Designing a minibinder for a winged helix-turn-helix domain from Vibrio

A surface rich in polar side chains poses a chemical problem: water already satisfies its charges and hydrogen bonds, and a binder must replace whatever it displaces. This site, on a winged helix-turn-helix domain-containing protein from Vibrio, is such a surface. It combines lysines, glutamines and other polar residues with a few nonpolar ones, spread over helices, strands and loops.

Target sequence: MNIVKKNEINKMNTDSLWQLYPLAREQLVNNKTLKAKKLKSTECKALEVLIFNQGKVVSKQELLEQVWGDRVVSDNSVTQCIAQLRVALNDNGKEQKFIKTLPSKGYMLFEGVADLTYSEVENTKKNTPSHTEKKL

Starting binder sequence: QFPTLRELYQMAERAFDEYVRNNPDYEEKYKDSELSAEERRRRFIMNVYYDLKEETDYAIAQAQ

Folding the sequences together gives this model.
Amino acid sequence: MNIVKKNEINKMNTDSLWQLYPLAREQLVNNKTLKAKKLKSTECKALEVLIFNQGKVVSKQELLEQVWGDRVVSDNSVTQCIAQLRVALNDNGKEQKFIKTLPSKGYMLFEGVADLTYSEVENTKKNTPSHTEKKL
Amino acid sequence: QFPTLRELYQMAERAFDEYVRNNPDYEEKYKDSELSAEERRRRFIMNVYYDLKEETDYAIAQAQ
Repeated sequence: MNIVKKNEINKMNTDSLWQLYPLAREQLVNNKTLKAKKLKSTECKALEVLIFNQGKVVSKQELLEQVWGDRVVSDNSVTQCIAQLRVALNDNGKEQKFIKTLPSKGYMLFEGVADLTYSEVENTKKNTPSHTEKKL
Repeated sequence: QFPTLRELYQMAERAFDEYVRNNPDYEEKYKDSELSAEERRRRFIMNVYYDLKEETDYAIAQAQ
């Protein structure tokens, strides 16, 4: 009963579109193509916070505290960070397919968009010759 | 009191300029994107614009 679900036989389950590797040079990897993008440290941290809270709203204040700590930054810092994350995720502010804006409340990453791993070795096209592709 | 749509777009343009100033390696870090530098800029600006517009629209609705 507890050994393996029938969908877990394949190593490369592509349920999420993206994989974040904070410890492998802050890289965001597309799970279908295995191509990697490097993120700036603040965007990497913000995405990490959003992944931990996927499906739930994260306030702008919580993002400020988690990403910049007690440092004083411009009022635009969270908005700029989210704008860049949307570019990196191939999202946009009009459709908001992956990151939702909730006015006066904050932001939410939808469930199933991205996964997080603390592996120090990324799974990319340069390092992995093959991958399994599945429908979303 | 409430910014116009033109003012929101100008704010989004300034947000991009500020982001680039604070991240001088931006173009080098993101050069491997399939998007041109111009398209990355356009998408960033529009992402900020729609966030600002959504917040403004919400604030207008609450004031009425």

The binder has 64 residues and three helices. Each trial makes substitutions in the running best, initially the starting design, and is compared with it. All structures and binding effects described here are computed predictions, not measurements.

Trial 1. With Y19Q+E34D, the design ranks far higher and becomes the running best. In binder helix 1, Y19 hydrogen-bonds to target E43 and rests against target Q80 and Q84. Q19 instead hydrogen-bonds to both glutamines, plausibly because amides can both donate and accept, while binder Y30 now meets target E43. In a binder loop, D34 retains the salt bridge to target K35. The new bonds may explain the gain, but neither substitution is tested alone.

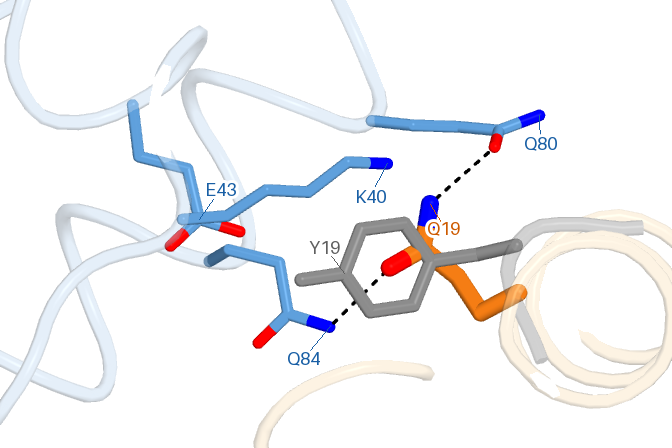
Y19Q beside target K40, E43, Q80 and Q84, with the old side chain gray, the new one orange and target residues blue. Dashes in these pictures mark polar contacts in a single prediction; the text counts only contacts that most of the models share.

Trial 2. Y30R+E55Q is predicted to impair binding severely. Y30, in binder helix 2, hydrogen-bonds to target E43 and lies against target Q84. E55, in helix 3, forms a salt bridge with target K60, touches P103 and hydrogen-bonds to the S104 backbone. The variant has no reliable placement on the target, so losing the ring or the charge could be responsible.

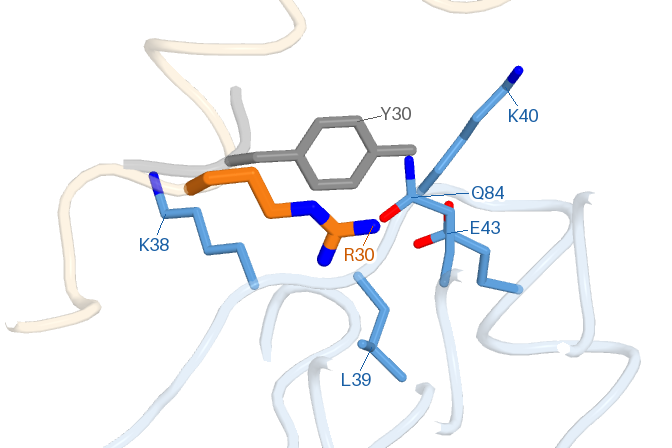
Y30R overlaid on the earlier pose, near target K40, E43 and Q84.

Trial 3. Predicted affinity falls sharply with R43W+E55K, both in binder helix 3. Tryptophan replaces an arginine that hydrogen-bonds to target N90, and lysine puts a positive charge where an acid pairs with target K60. Repulsion is a reasonable inference, although no dependable complex emerges to confirm it.

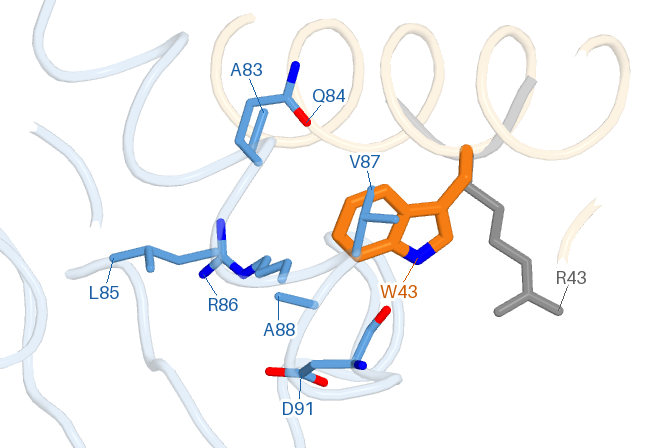
R43W overlaid on the earlier pose, near target R86, V87 and D91.

Trial 4. N47Y+V48A ranks far lower. In binder helix 3, N47 hydrogen-bonds to the backbone of target A83 and G93 and nestles against A83, R86 and N92, whereas V48 only grazes the target. The variant's position is uncertain, but a bulky ring in the asparagine's snug site seems the likelier problem.

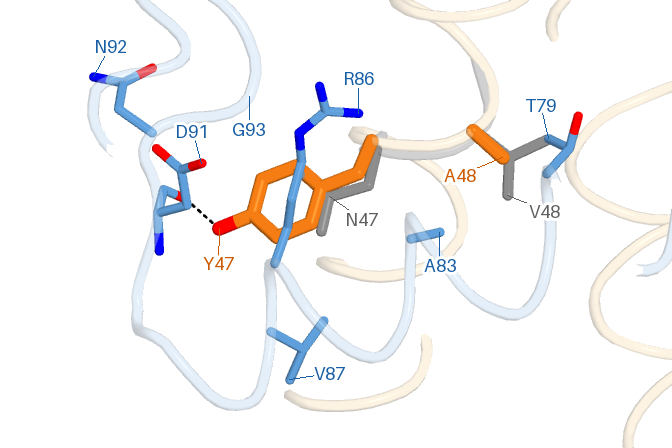
N47Y+V48A with target T79, A83, R86, N92 and G93.

Trial 5. The modelled interface deteriorates greatly under R40Y+E55W, both in binder helix 3. Y40 keeps the arginine's contact with target V87 but loses its hydrogen bond to Q84. W55 spreads over target K60, T101, P103, S104, G106 and Y107, hydrogen-bonding to the last, yet cannot form a salt bridge. Binder Y30 also parts from target E43. Broader packing apparently fails to repay the lost polar interactions.

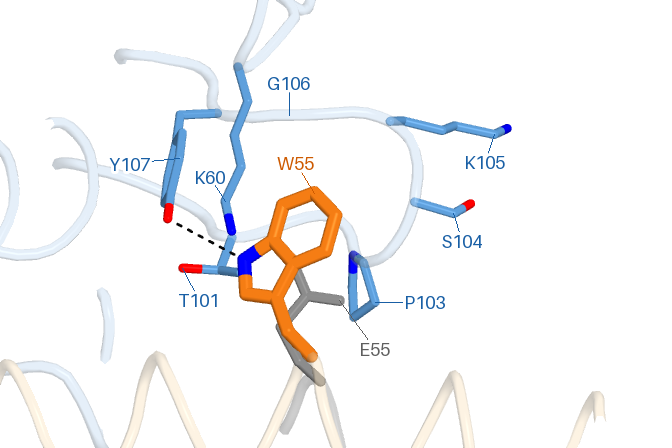
E55W among target K60, T101, P103, S104 and Y107.

Trial 6. E18L+Y58L is predicted to diminish binding drastically. In the running best, E18 of helix 1 hydrogen-bonds to target Q80, and Y58 of helix 3 lies against target P103 and S104. Leucine offers neither a hydrogen bond nor a flat ring to set against proline. With no credible docking of the variant, the two losses cannot be weighed.

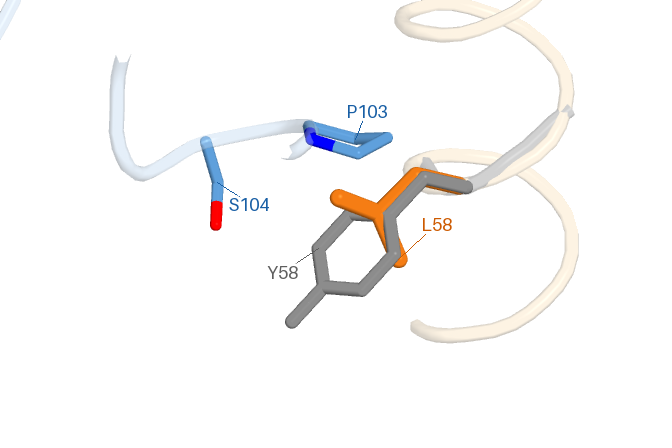
Y58L overlaid on the earlier pose, beside target P103 and S104.

Trial 7. Predicted affinity rises with E18W+K29I, and both substitutions enter the running best. In binder helix 2, K29 only brushes target K38, whereas I29 packs against target K40. Removing a positive charge near two lysines may help, as may the added nonpolar contact. W18 gives up the hydrogen bond to target Q80 and scarcely reaches it, so contacts show no benefit there. That bond appears dispensable, which casts suspicion on Y58L in trial 6.

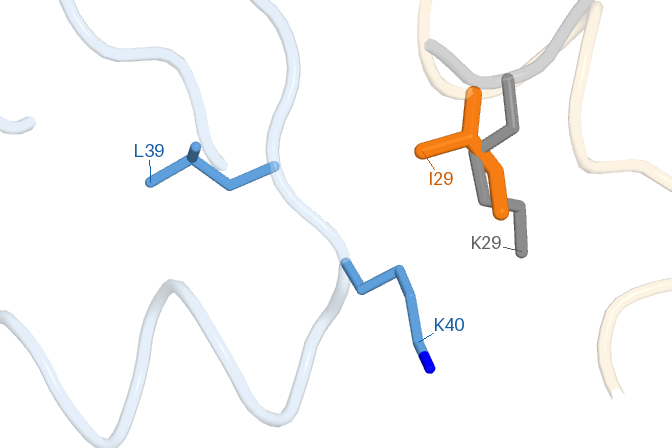
K29I beside target L39 and K40.

Trial 8. F44N+N47S, both in binder helix 3, ranks far lower. F44 covers target Q80, A83 and Q84, which the smaller N44 hardly reaches. S47 touches target A83 and hydrogen-bonds to R86, but loses both backbone bonds. Binder Q19 and R40 also lose their hydrogen bonds to the target glutamines, suggesting that shrinking these central side chains unsettles their neighbours.

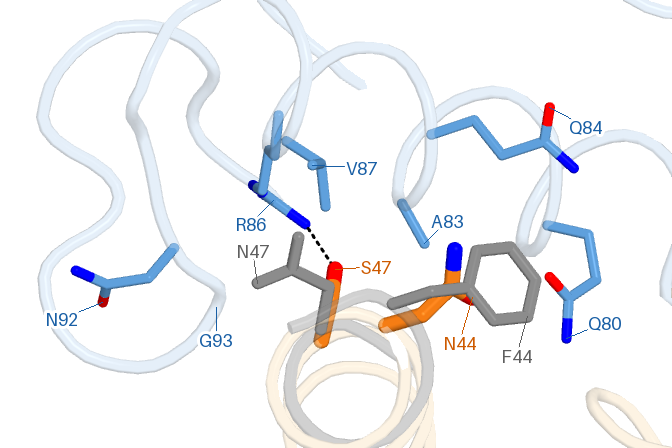
F44N+N47S with target Q80, A83, Q84, R86 and G93.

Trial 9. Y50K+E55D is predicted to impair binding heavily, and no trustworthy complex results. In binder helix 3, Y50 lies against target G93 and K94, so lysine there would approach a like charge. D55 preserves the acid but is one carbon shorter, perhaps too short to reach both target K60 and the S104 backbone.

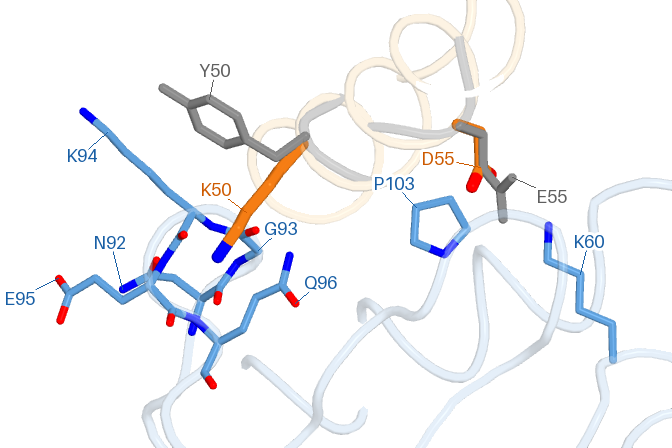
Y50K+E55D overlaid on the earlier pose, near target K60, G93, K94 and P103.

Trial 10. With L35I+F44L, the design ranks lower. Binder loop position 35 skims target V87 with either side chain. L44 packs against target A83, Q84 and V87 but leaves Q80. Binder Q19 loses both hydrogen bonds, as in trial 8, and binder R43 loses its bond to target N90. Leucine seems an incomplete substitute for the aromatic ring.

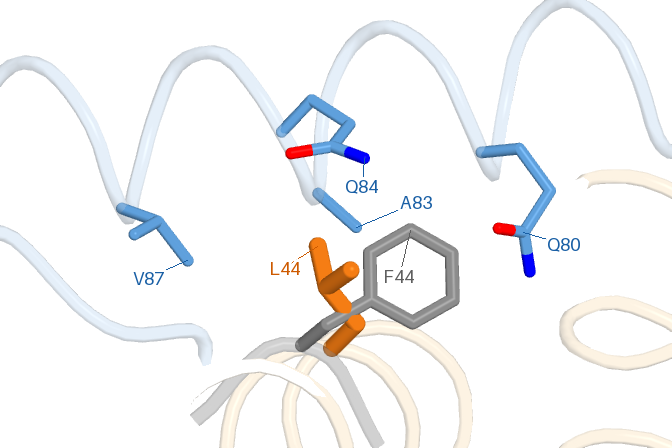
F44L against target Q80, A83, Q84 and V87.

Trial 11. Predicted affinity falls steeply for Q19F+N47L, which finds no convincing position on the target. Both substitutions replace binder amides with hydrocarbon. The new side chains cannot hydrogen-bond to target Q80 and Q84 or to the backbone of A83 and G93, so burying them would probably leave those groups without partners.

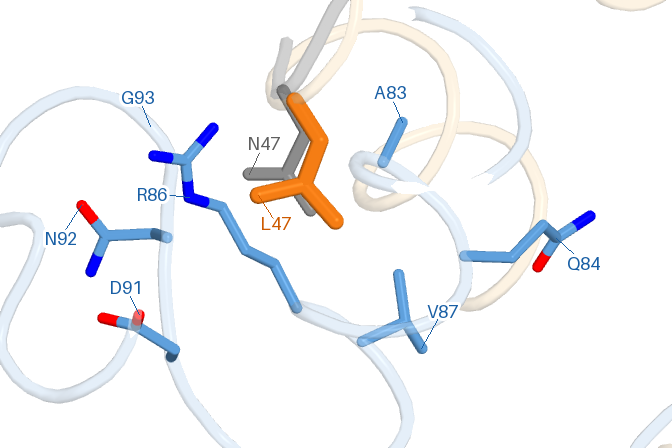
N47L overlaid on the earlier pose, near target A83, R86, N92 and G93.

Trial 12. F44R+E55Q is predicted to diminish binding greatly. Arginine brings a charge to the patch around target A83 that binder F44 covers, while glutamine again removes the acid facing target K60. Either could explain why the variant cannot be placed reliably.

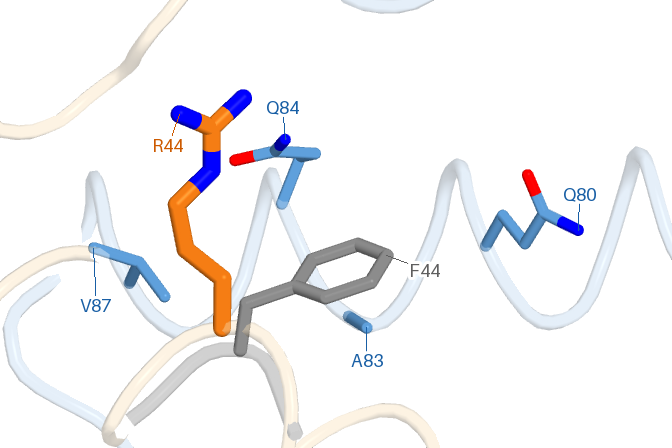
F44R overlaid on the earlier pose, near target Q80, A83, Q84 and V87.

Trial 13. The modelled interface deteriorates severely with F44V+Y50F, leaving the binding geometry unresolved. Valine is probably too short to span target Q80, A83 and Q84. F50 keeps the ring that meets target G93 and K94, dropping only the hydroxyl. F44V is thus the stronger suspect, though it is not isolated.

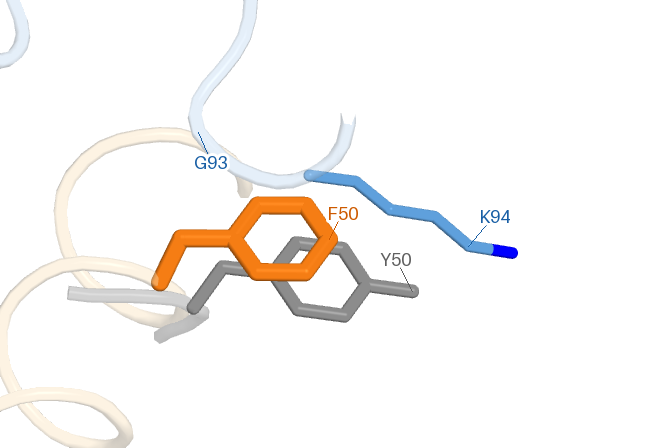
Y50F overlaid on the earlier pose, beside target G93 and K94.

Trial 14. D34F+D51K ranks far lower and yields no credible complex. F34 cannot form the binder loop's salt bridge with target K35. In binder helix 3, D51 hydrogen-bonds to target T101 and Y107, close to R86, its salt-bridge partner in the starting design. A long, positive lysine probably suits this basic neighbourhood poorly.

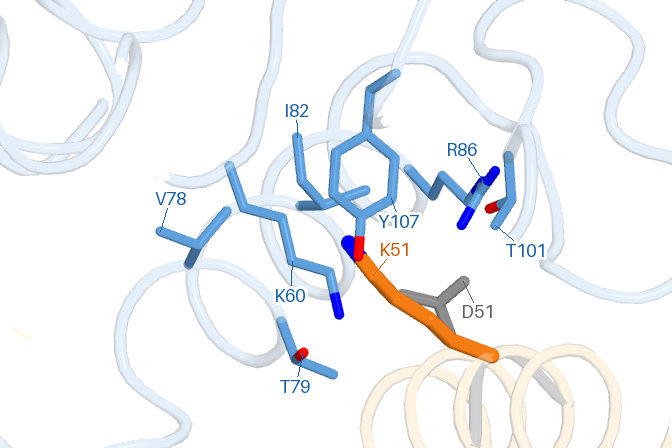
D51K overlaid on the earlier pose, near target K60, R86, T101 and Y107.

Trial 15. Predicted affinity falls with Y50R+E54I, both in binder helix 3. R50 still lies against target G93 and K94. I54 keeps the contacts with target T101 and P103 but cannot hydrogen-bond to Q96. Binder D51 takes up that bond and leaves target Y107, while binder N47 parts from target N92. This rearrangement, or the extra positive charge near target K94, may account for the decline.

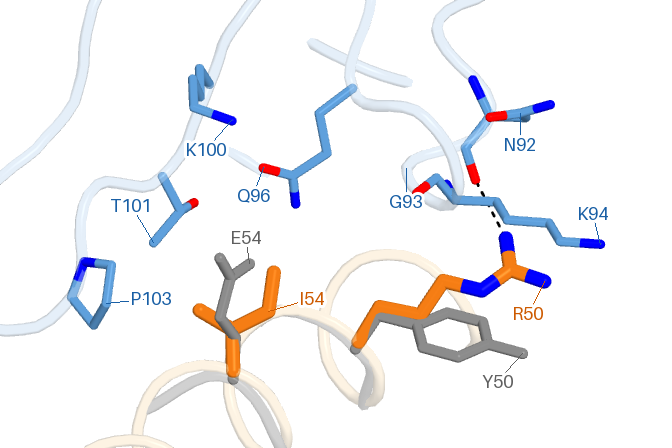
Y50R+E54I with target G93, K94, Q96, T101 and P103.

Trial 16. V48F+D51N, both in binder helix 3, is predicted to impair binding severely. V48 makes only glancing contact with target T79 and A83, but a phenyl ring may not fit there. N51 keeps the shape of aspartate without its charge, which could weaken the hydrogen bonds to target T101 and Y107. Lacking a dependable structure, both explanations remain open.

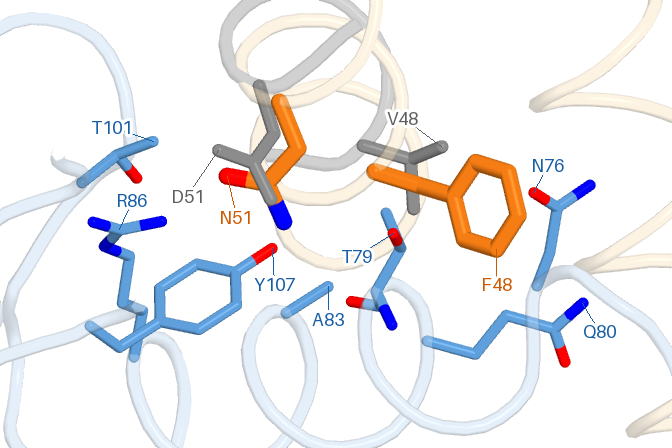
V48F+D51N overlaid on the earlier pose, near target T79, A83, R86, T101 and Y107.

The best design overall comes from trial 7 and carries E18W+Y19Q+K29I+E34D. It ranks far higher than the start, and its interface is predicted with confidence.

Final binder sequence: QFPTLRELYQMAERAFDWQVRNNPDYEEIYKDSDLSAEERRRRFIMNVYYDLKEETDYAIAQAQ

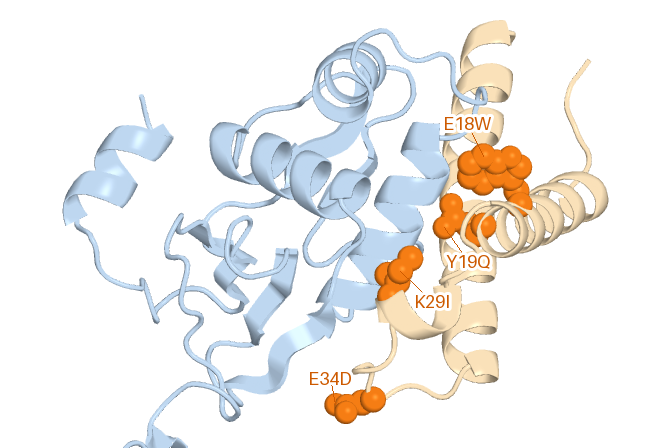
The final complex, with the target pale blue, the binder pale orange and side chains that differ from the start as orange spheres.

The predictions favor a binder whose helix 3 carries the interface, with an aromatic F44 over target Q80, A83 and Q84 and a compact amide, N47, bonded to the target backbone. Further along, they favor acids: D51 at target T101 and Y107, E54 at Q96 and the full-length E55 at K60. Binder Y50 and Y58 provide rings against the target's loops, while R40 and R43 hydrogen-bond to target Q84 and N90.

Outside that helix, the favored design sets Q19 at the two target glutamines, Y30 at target E43, a nonpolar I29 at target K40 and an acidic D34 at target K35. Because substitutions come in pairs, each individual preference is an inference. The predictions argue most consistently against replacing binder F44, N47, D51 or E55, and more broadly against adding positive charge near the target's basic residues or trading polar partners for bulk.